The site on this YCII-related domain-containing protein, from unclassified Elusimicrobiota, posed a mixed chemical problem. Much of it consisted of loops, where glycines and exposed backbone lay among charged side chains, while a neighbouring helix contributed to a nonpolar patch. The binder, an 82-residue helical minibinder, had to meet both kinds of surface at once.

Target sequence: MVYVITMKMKEGKTFEPGVIQRHVEHLRSLDDNGRLVVCGPFKDGKGGMVVLRAQSQEEAEGMAKQDPFVAEGFEDYEVRELVAANRNNNYLLDSKQA

Starting binder: SPIEKMMKFVKYLRENEDKMSRDEKLIYMFALMQSLNAVGFEDPEFLERLKELIDEMRDEGSDPKKTFRKYLDVFEEAVRRQ

All structures and binding outcomes described here were predicted computationally, and none was measured. Each step mutated the parent, meaning the best design up to that point, and every mutation was in the binder.

## Step 1: Y28F/F30Y

In binder helix 2, Y28 lay against target P17 and I20 and hydrogen-bonded to Q21, while F30 rested on target P41 and K43. Y28F/F30Y came out behind in the prediction. Both rings kept their packing partners, but the bond to Q21 was gone. That loss was a plausible cause, although the hydroxyl added at position 30 could also have contributed.

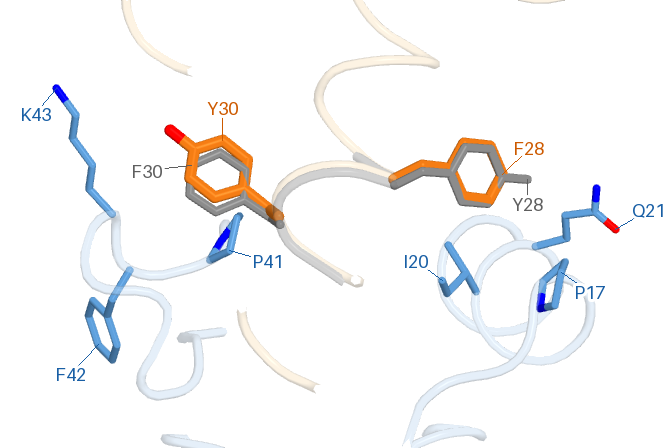
Y28F/F30Y near target P17, I20, Q21, P41 and K43, with old side chains in gray, new ones in orange and target residues in blue. Only one of the repeated predictions is pictured each time, with dashes for its possible hydrogen bonds; the text follows the consensus of the predictions, so the two can differ.

## Step 2: Y28W/D55E

Y28W/D55E enlarged the ring facing target P17, I20 and Q21 and lengthened the helix 3 acid that formed a salt bridge with target K43. The prediction placed it behind the parent. E55 preserved the bridge, whereas W28 retained only I20, and binder F9 lost its own contact with I20. This suggested that the indole fitted the target helix poorly.

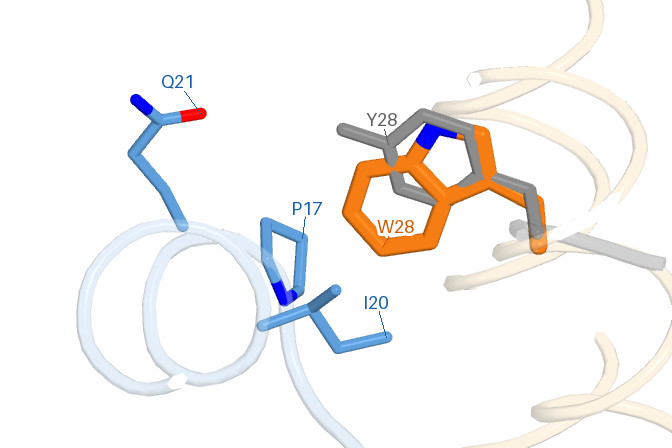
Y28W beside target P17, I20 and Q21.

## Step 3: A31V/S35Q

A31V/S35Q altered two small helix 2 residues: A31 contacted target F15 and I20, and S35 touched target T14 and hydrogen-bonded to the F15 backbone. The pair came out behind. V31 kept both partners, but Q35 lay against M9 and T14 without the backbone bond, and binder M6 and F9 lost contacts. The extra bulk may have displaced helix 1.

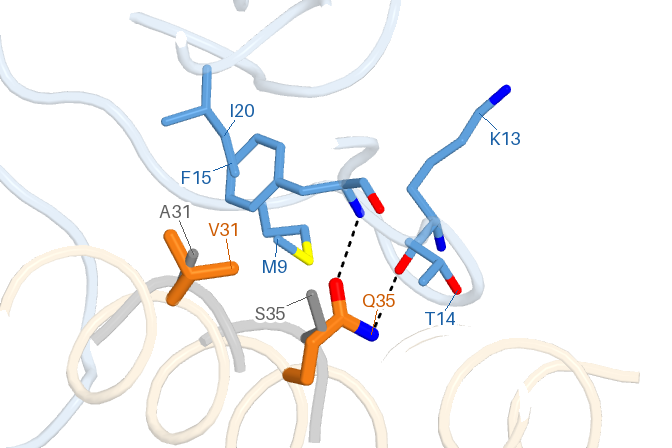
A31V/S35Q among target M9, T14, F15 and I20.

## Step 4: M33F/D55I

Binder M33, in helix 2, sat against target G45, and D55 paired with target K43. With M33F/D55I, the design fell behind in the prediction. F33 reached target D44 as well as G45, while I55 touched K43 but could not form a salt bridge. The missing charge pair probably outweighed any added packing.

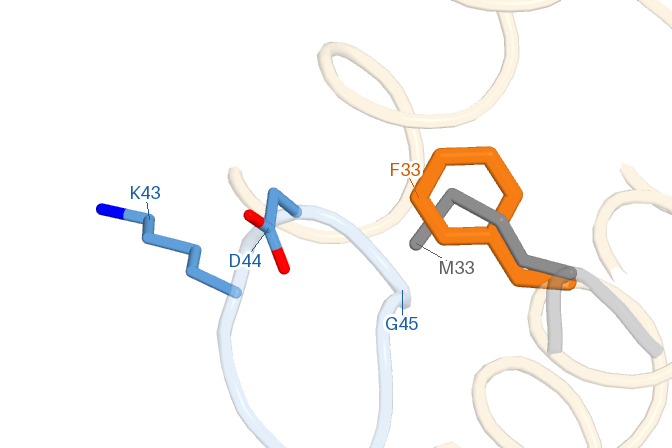
M33F next to target K43, D44 and G45.

## Step 5: F30M/A31L

F30M/A31L replaced the ring on target P41 and K43 with a flexible chain and enlarged the alanine facing target F15 and I20. This variant also ended behind the parent. Both positions kept their partners, and new contacts appeared from binder S35 to target T14 and binder I54 to target K43, so the contacts did not explain the result.

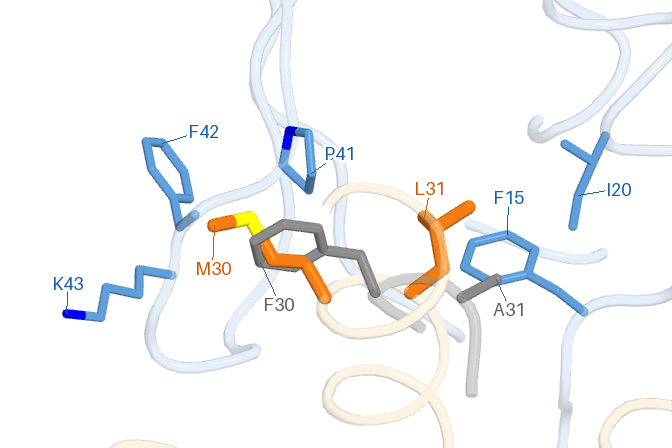
F30M/A31L with target F15, I20, P41 and K43.

## Step 6: Y12F/A31L

Y12F/A31L removed the hydroxyl from a helix 1 tyrosine resting on target P17 and again enlarged the alanine beside target F15 and I20. It came out far behind, and the binder could not be placed reliably on the target. No new contacts could therefore be read, and neither mutation could be blamed alone.

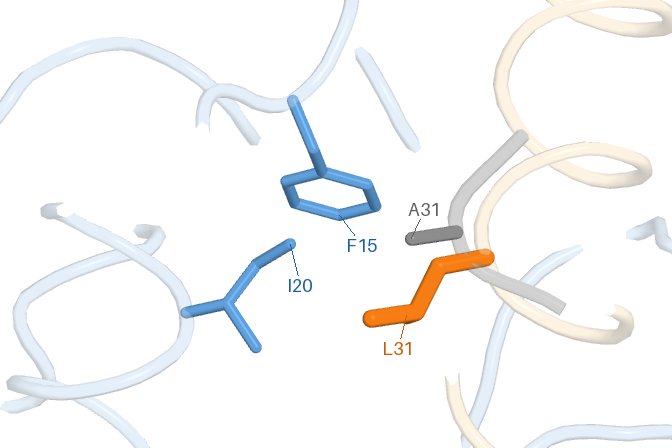
A31L with target F15 and I20.

## Step 7: P2G/Y28D

Binder P2, at the start of helix 1, only grazed target G12 and T14, whereas Y28 engaged target P17, I20 and Q21. P2G/Y28D finished behind in the prediction. G2 remained peripheral, D28 kept just a marginal contact with I20, and binder A31 also lost its packing there. A short, charged side chain was probably a poor cover for this nonpolar patch.

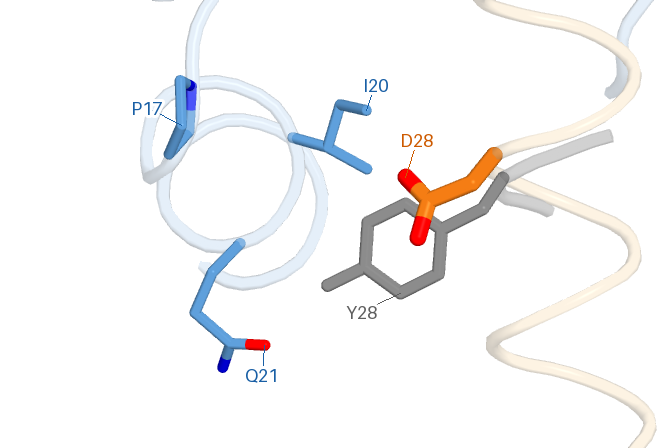
Y28D facing target P17, I20 and Q21.

## Step 8: F9D/N37D

F9D/N37D introduced two acids, one replacing a helix 1 ring set against target F15, P17 and I20, the other a helix 2 amide bonded to the target G45 backbone. The result fell behind the parent. D37 formed a salt bridge with target K46 in place of that bond, but D9 scarcely reached the target, and binder S35 lost its backbone bond. The new charge pair apparently could not offset these losses.

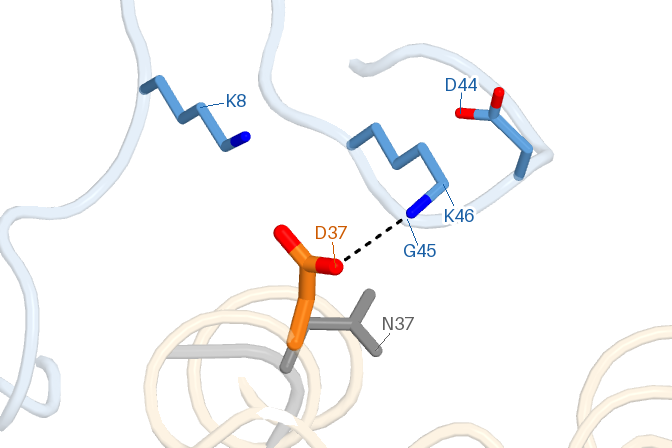
N37D near target K8, D44, G45 and K46.

## Step 9: M33L/A38V

In helix 2, M33 contacted target G45, while A38 touched target M9 and shared a backbone-to-backbone hydrogen bond with G12. The prediction put M33L/A38V behind. L33 still met G45, and V38 contacted M9 and E11, but the G12 bond disappeared. The branched valine may have held the two backbones apart.

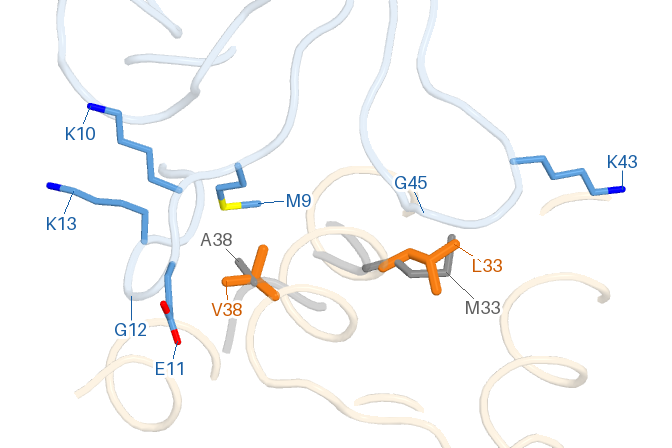
M33L/A38V with target M9, E11, G12 and G45.

## Step 10: M6Q/F30Y

M6Q/F30Y added polarity to a helix 1 residue lying on target T14 and to the ring over target P41 and K43. It came out behind the parent, still the starting design. Y30 kept its partners, but Q6 only brushed T14, binder F9 and A31 lost contact with target I20, and binder S35 lost its backbone bond. The interface seemed to have loosened beyond the mutated positions.

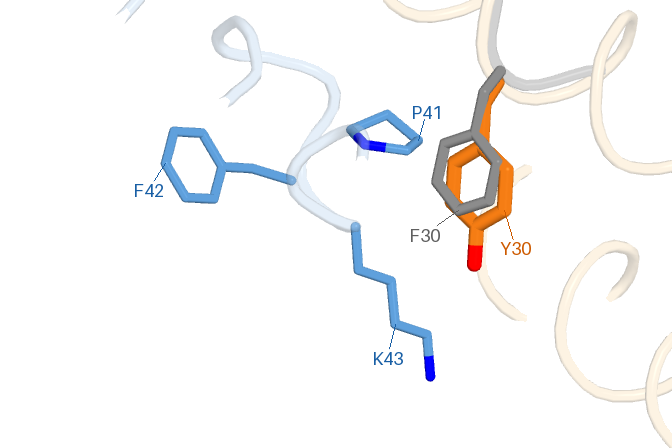
F30Y beside target P41, F42 and K43.

## Step 11: Y12W/V39N

Binder Y12 rested on target P17, and V39 in helix 2 made only glancing contact with target G12 and T14. Y12W/V39N came out far ahead in the prediction and became the parent. W12 stayed on P17, while N39 settled against G12 and hydrogen-bonded to the target K13 backbone. An amide satisfying exposed loop backbone was a likely benefit, but the larger ring could have shared the credit.

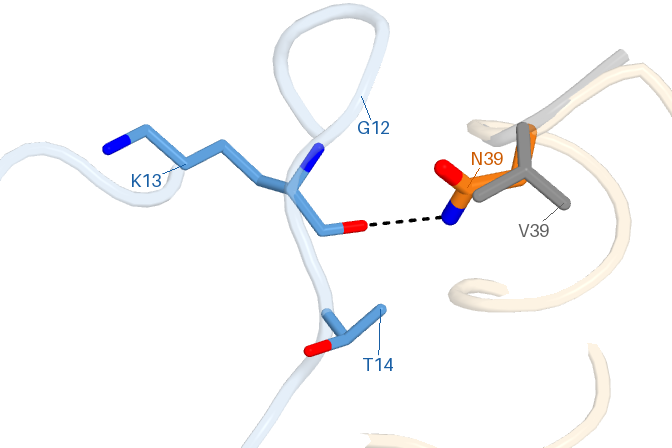
V39N alongside target G12, K13 and T14.

## Step 12: D55R

D55R reversed the charge of the helix 3 residue that bridged to target K43. The variant fell behind the new parent. R55 put a positive charge near the lysine, so attraction had presumably given way to repulsion.

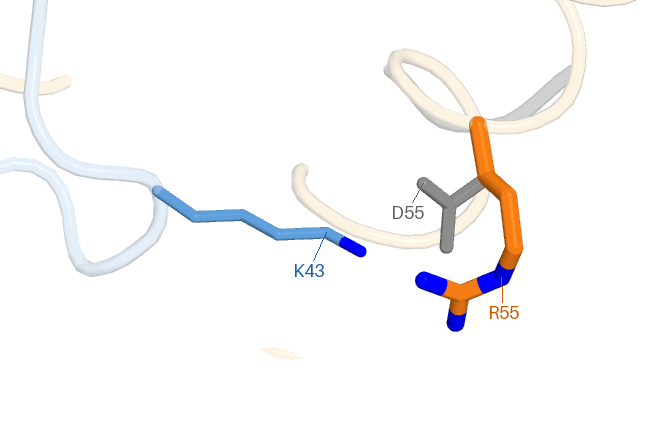
D55R and target K43.

## Step 13: P2Q/N39W

P2Q/N39W changed the proline at the edge of target G12 and T14 together with the asparagine that touched G12 and bonded to the K13 backbone. The prediction left this design far behind. Q2 took up both the G12 contact and a K13 backbone bond, while W39 found no stable partner. The loop probably suited a compact amide at position 39, and a similar bond from the binder's terminus appeared to be no substitute.

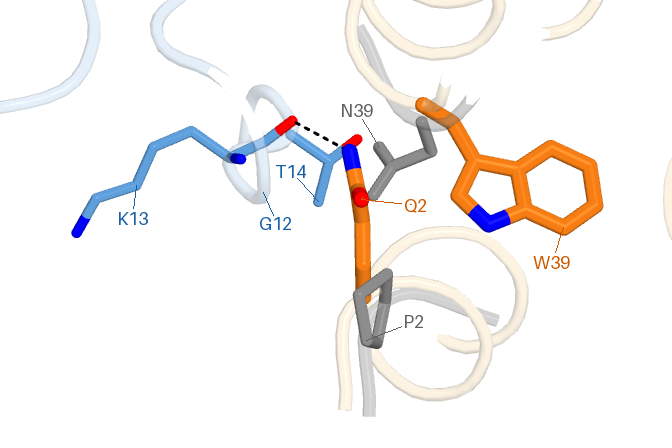
P2Q/N39W around target G12, K13 and T14.

## Step 14: D55K

D55K placed a lysine where the aspartate had paired with target K43. It came out behind. K55 made no consistent target contact, suggesting that loss of the salt bridge was costly even without a close approach of like charges.

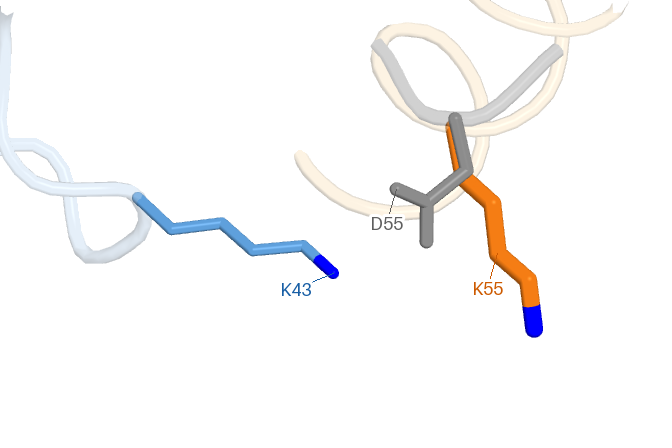
D55K and target K43.

## Step 15: S35N/K51I

Binder S35 touched target T14 and bonded to the F15 backbone, and K51 in helix 3 lay against target D44. S35N/K51I moved ahead in the prediction, and both mutations were carried forward. N35 kept the bond and T14 contact and added packing against F15, while I51 only skimmed K43 and D44. Binder F9 gained target E16, and binder M6 lost T14. Asparagine may have filled the space while retaining a bond that the longer glutamine had lost, though its effect was not separated from that of K51I.

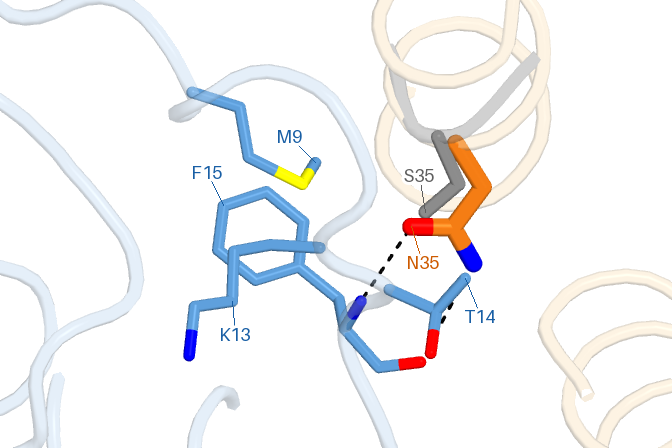
S35N among target M9, K13, T14 and F15.

## Step 16: I27L

I27L shifted the branch point of a helix 2 side chain that had hardly reached target I20. This single mutation came out ahead and was retained. L27 packed against I20, and binder M33 gained contact with target D44. Because leucine and isoleucine are alike in size and hydrophobicity, the gain probably came from shape.

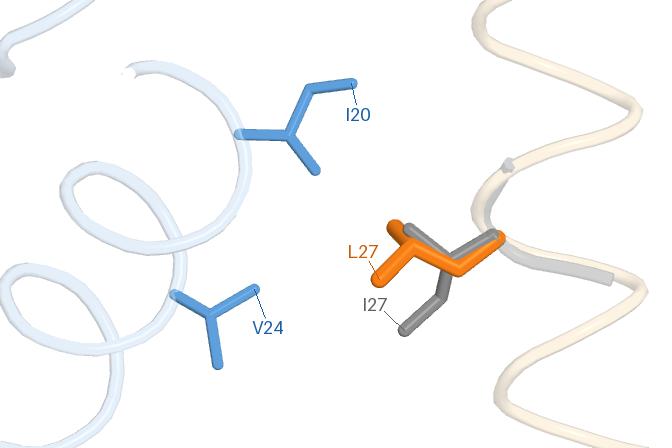
I27L near target I20 and V24.

## Step 17: F30W

F30W enlarged the ring lying across target P41 and K43. In the prediction it dropped behind the parent. W30 kept P41 but lost K43, and binder M33 no longer reached target D44. The indole may have been too large to sit well along this stretch.

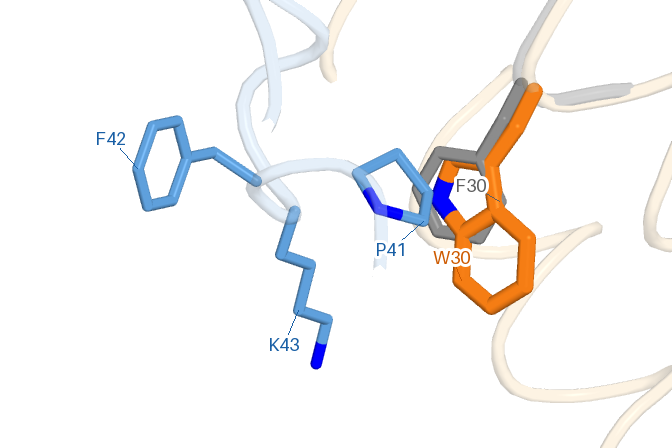
F30W with target P41, F42 and K43.

## The final design and the target's preferences

The best design was that of step 16, which carried Y12W/I27L/S35N/V39N/K51I. It came out far ahead of the start, with a confidently predicted interface.

Final binder: SPIEKMMKFVKWLRENEDKMSRDEKLLYMFALMQNLNANGFEDPEFLERLIELIDEMRDEGSDPKKTFRKYLDVFEEAVRRQ

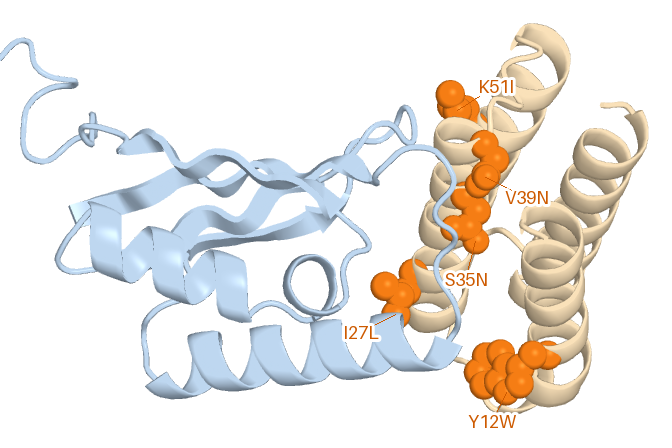
The final complex, with the target in pale blue, the binder in pale orange and side chains that differ from the start as orange spheres.

On the nonpolar patch of target F15, P17 and I20, the predictions favored aromatic rings at binder positions 9 and 12, leucine at 27, alanine at 31, and a tyrosine at 28 that also bonded to target Q21. Along the target loop from G12 to F15, they favored compact residues that hydrogen-bonded to backbone: asparagines at binder 35 and 39, and alanine at 38 through its own main chain. Across target P41 to G45, they favored phenylalanine at binder 30, methionine at 33, a backbone-bonding asparagine at 37 and an acid at 55 opposite target K43. Binder Q34 touched both loops but was never varied.

The clearest things to avoid, each tested alone, were a positive charge at binder 55 and tryptophan at 30. Paired mutations argued more tentatively against acids on the nonpolar patch, replacement of binder Y28, and side chains larger than the final ones at 31, 35, 38 and 39. Overall, the predictions favored closely fitted nonpolar groups beside short amides that met the target's exposed backbone.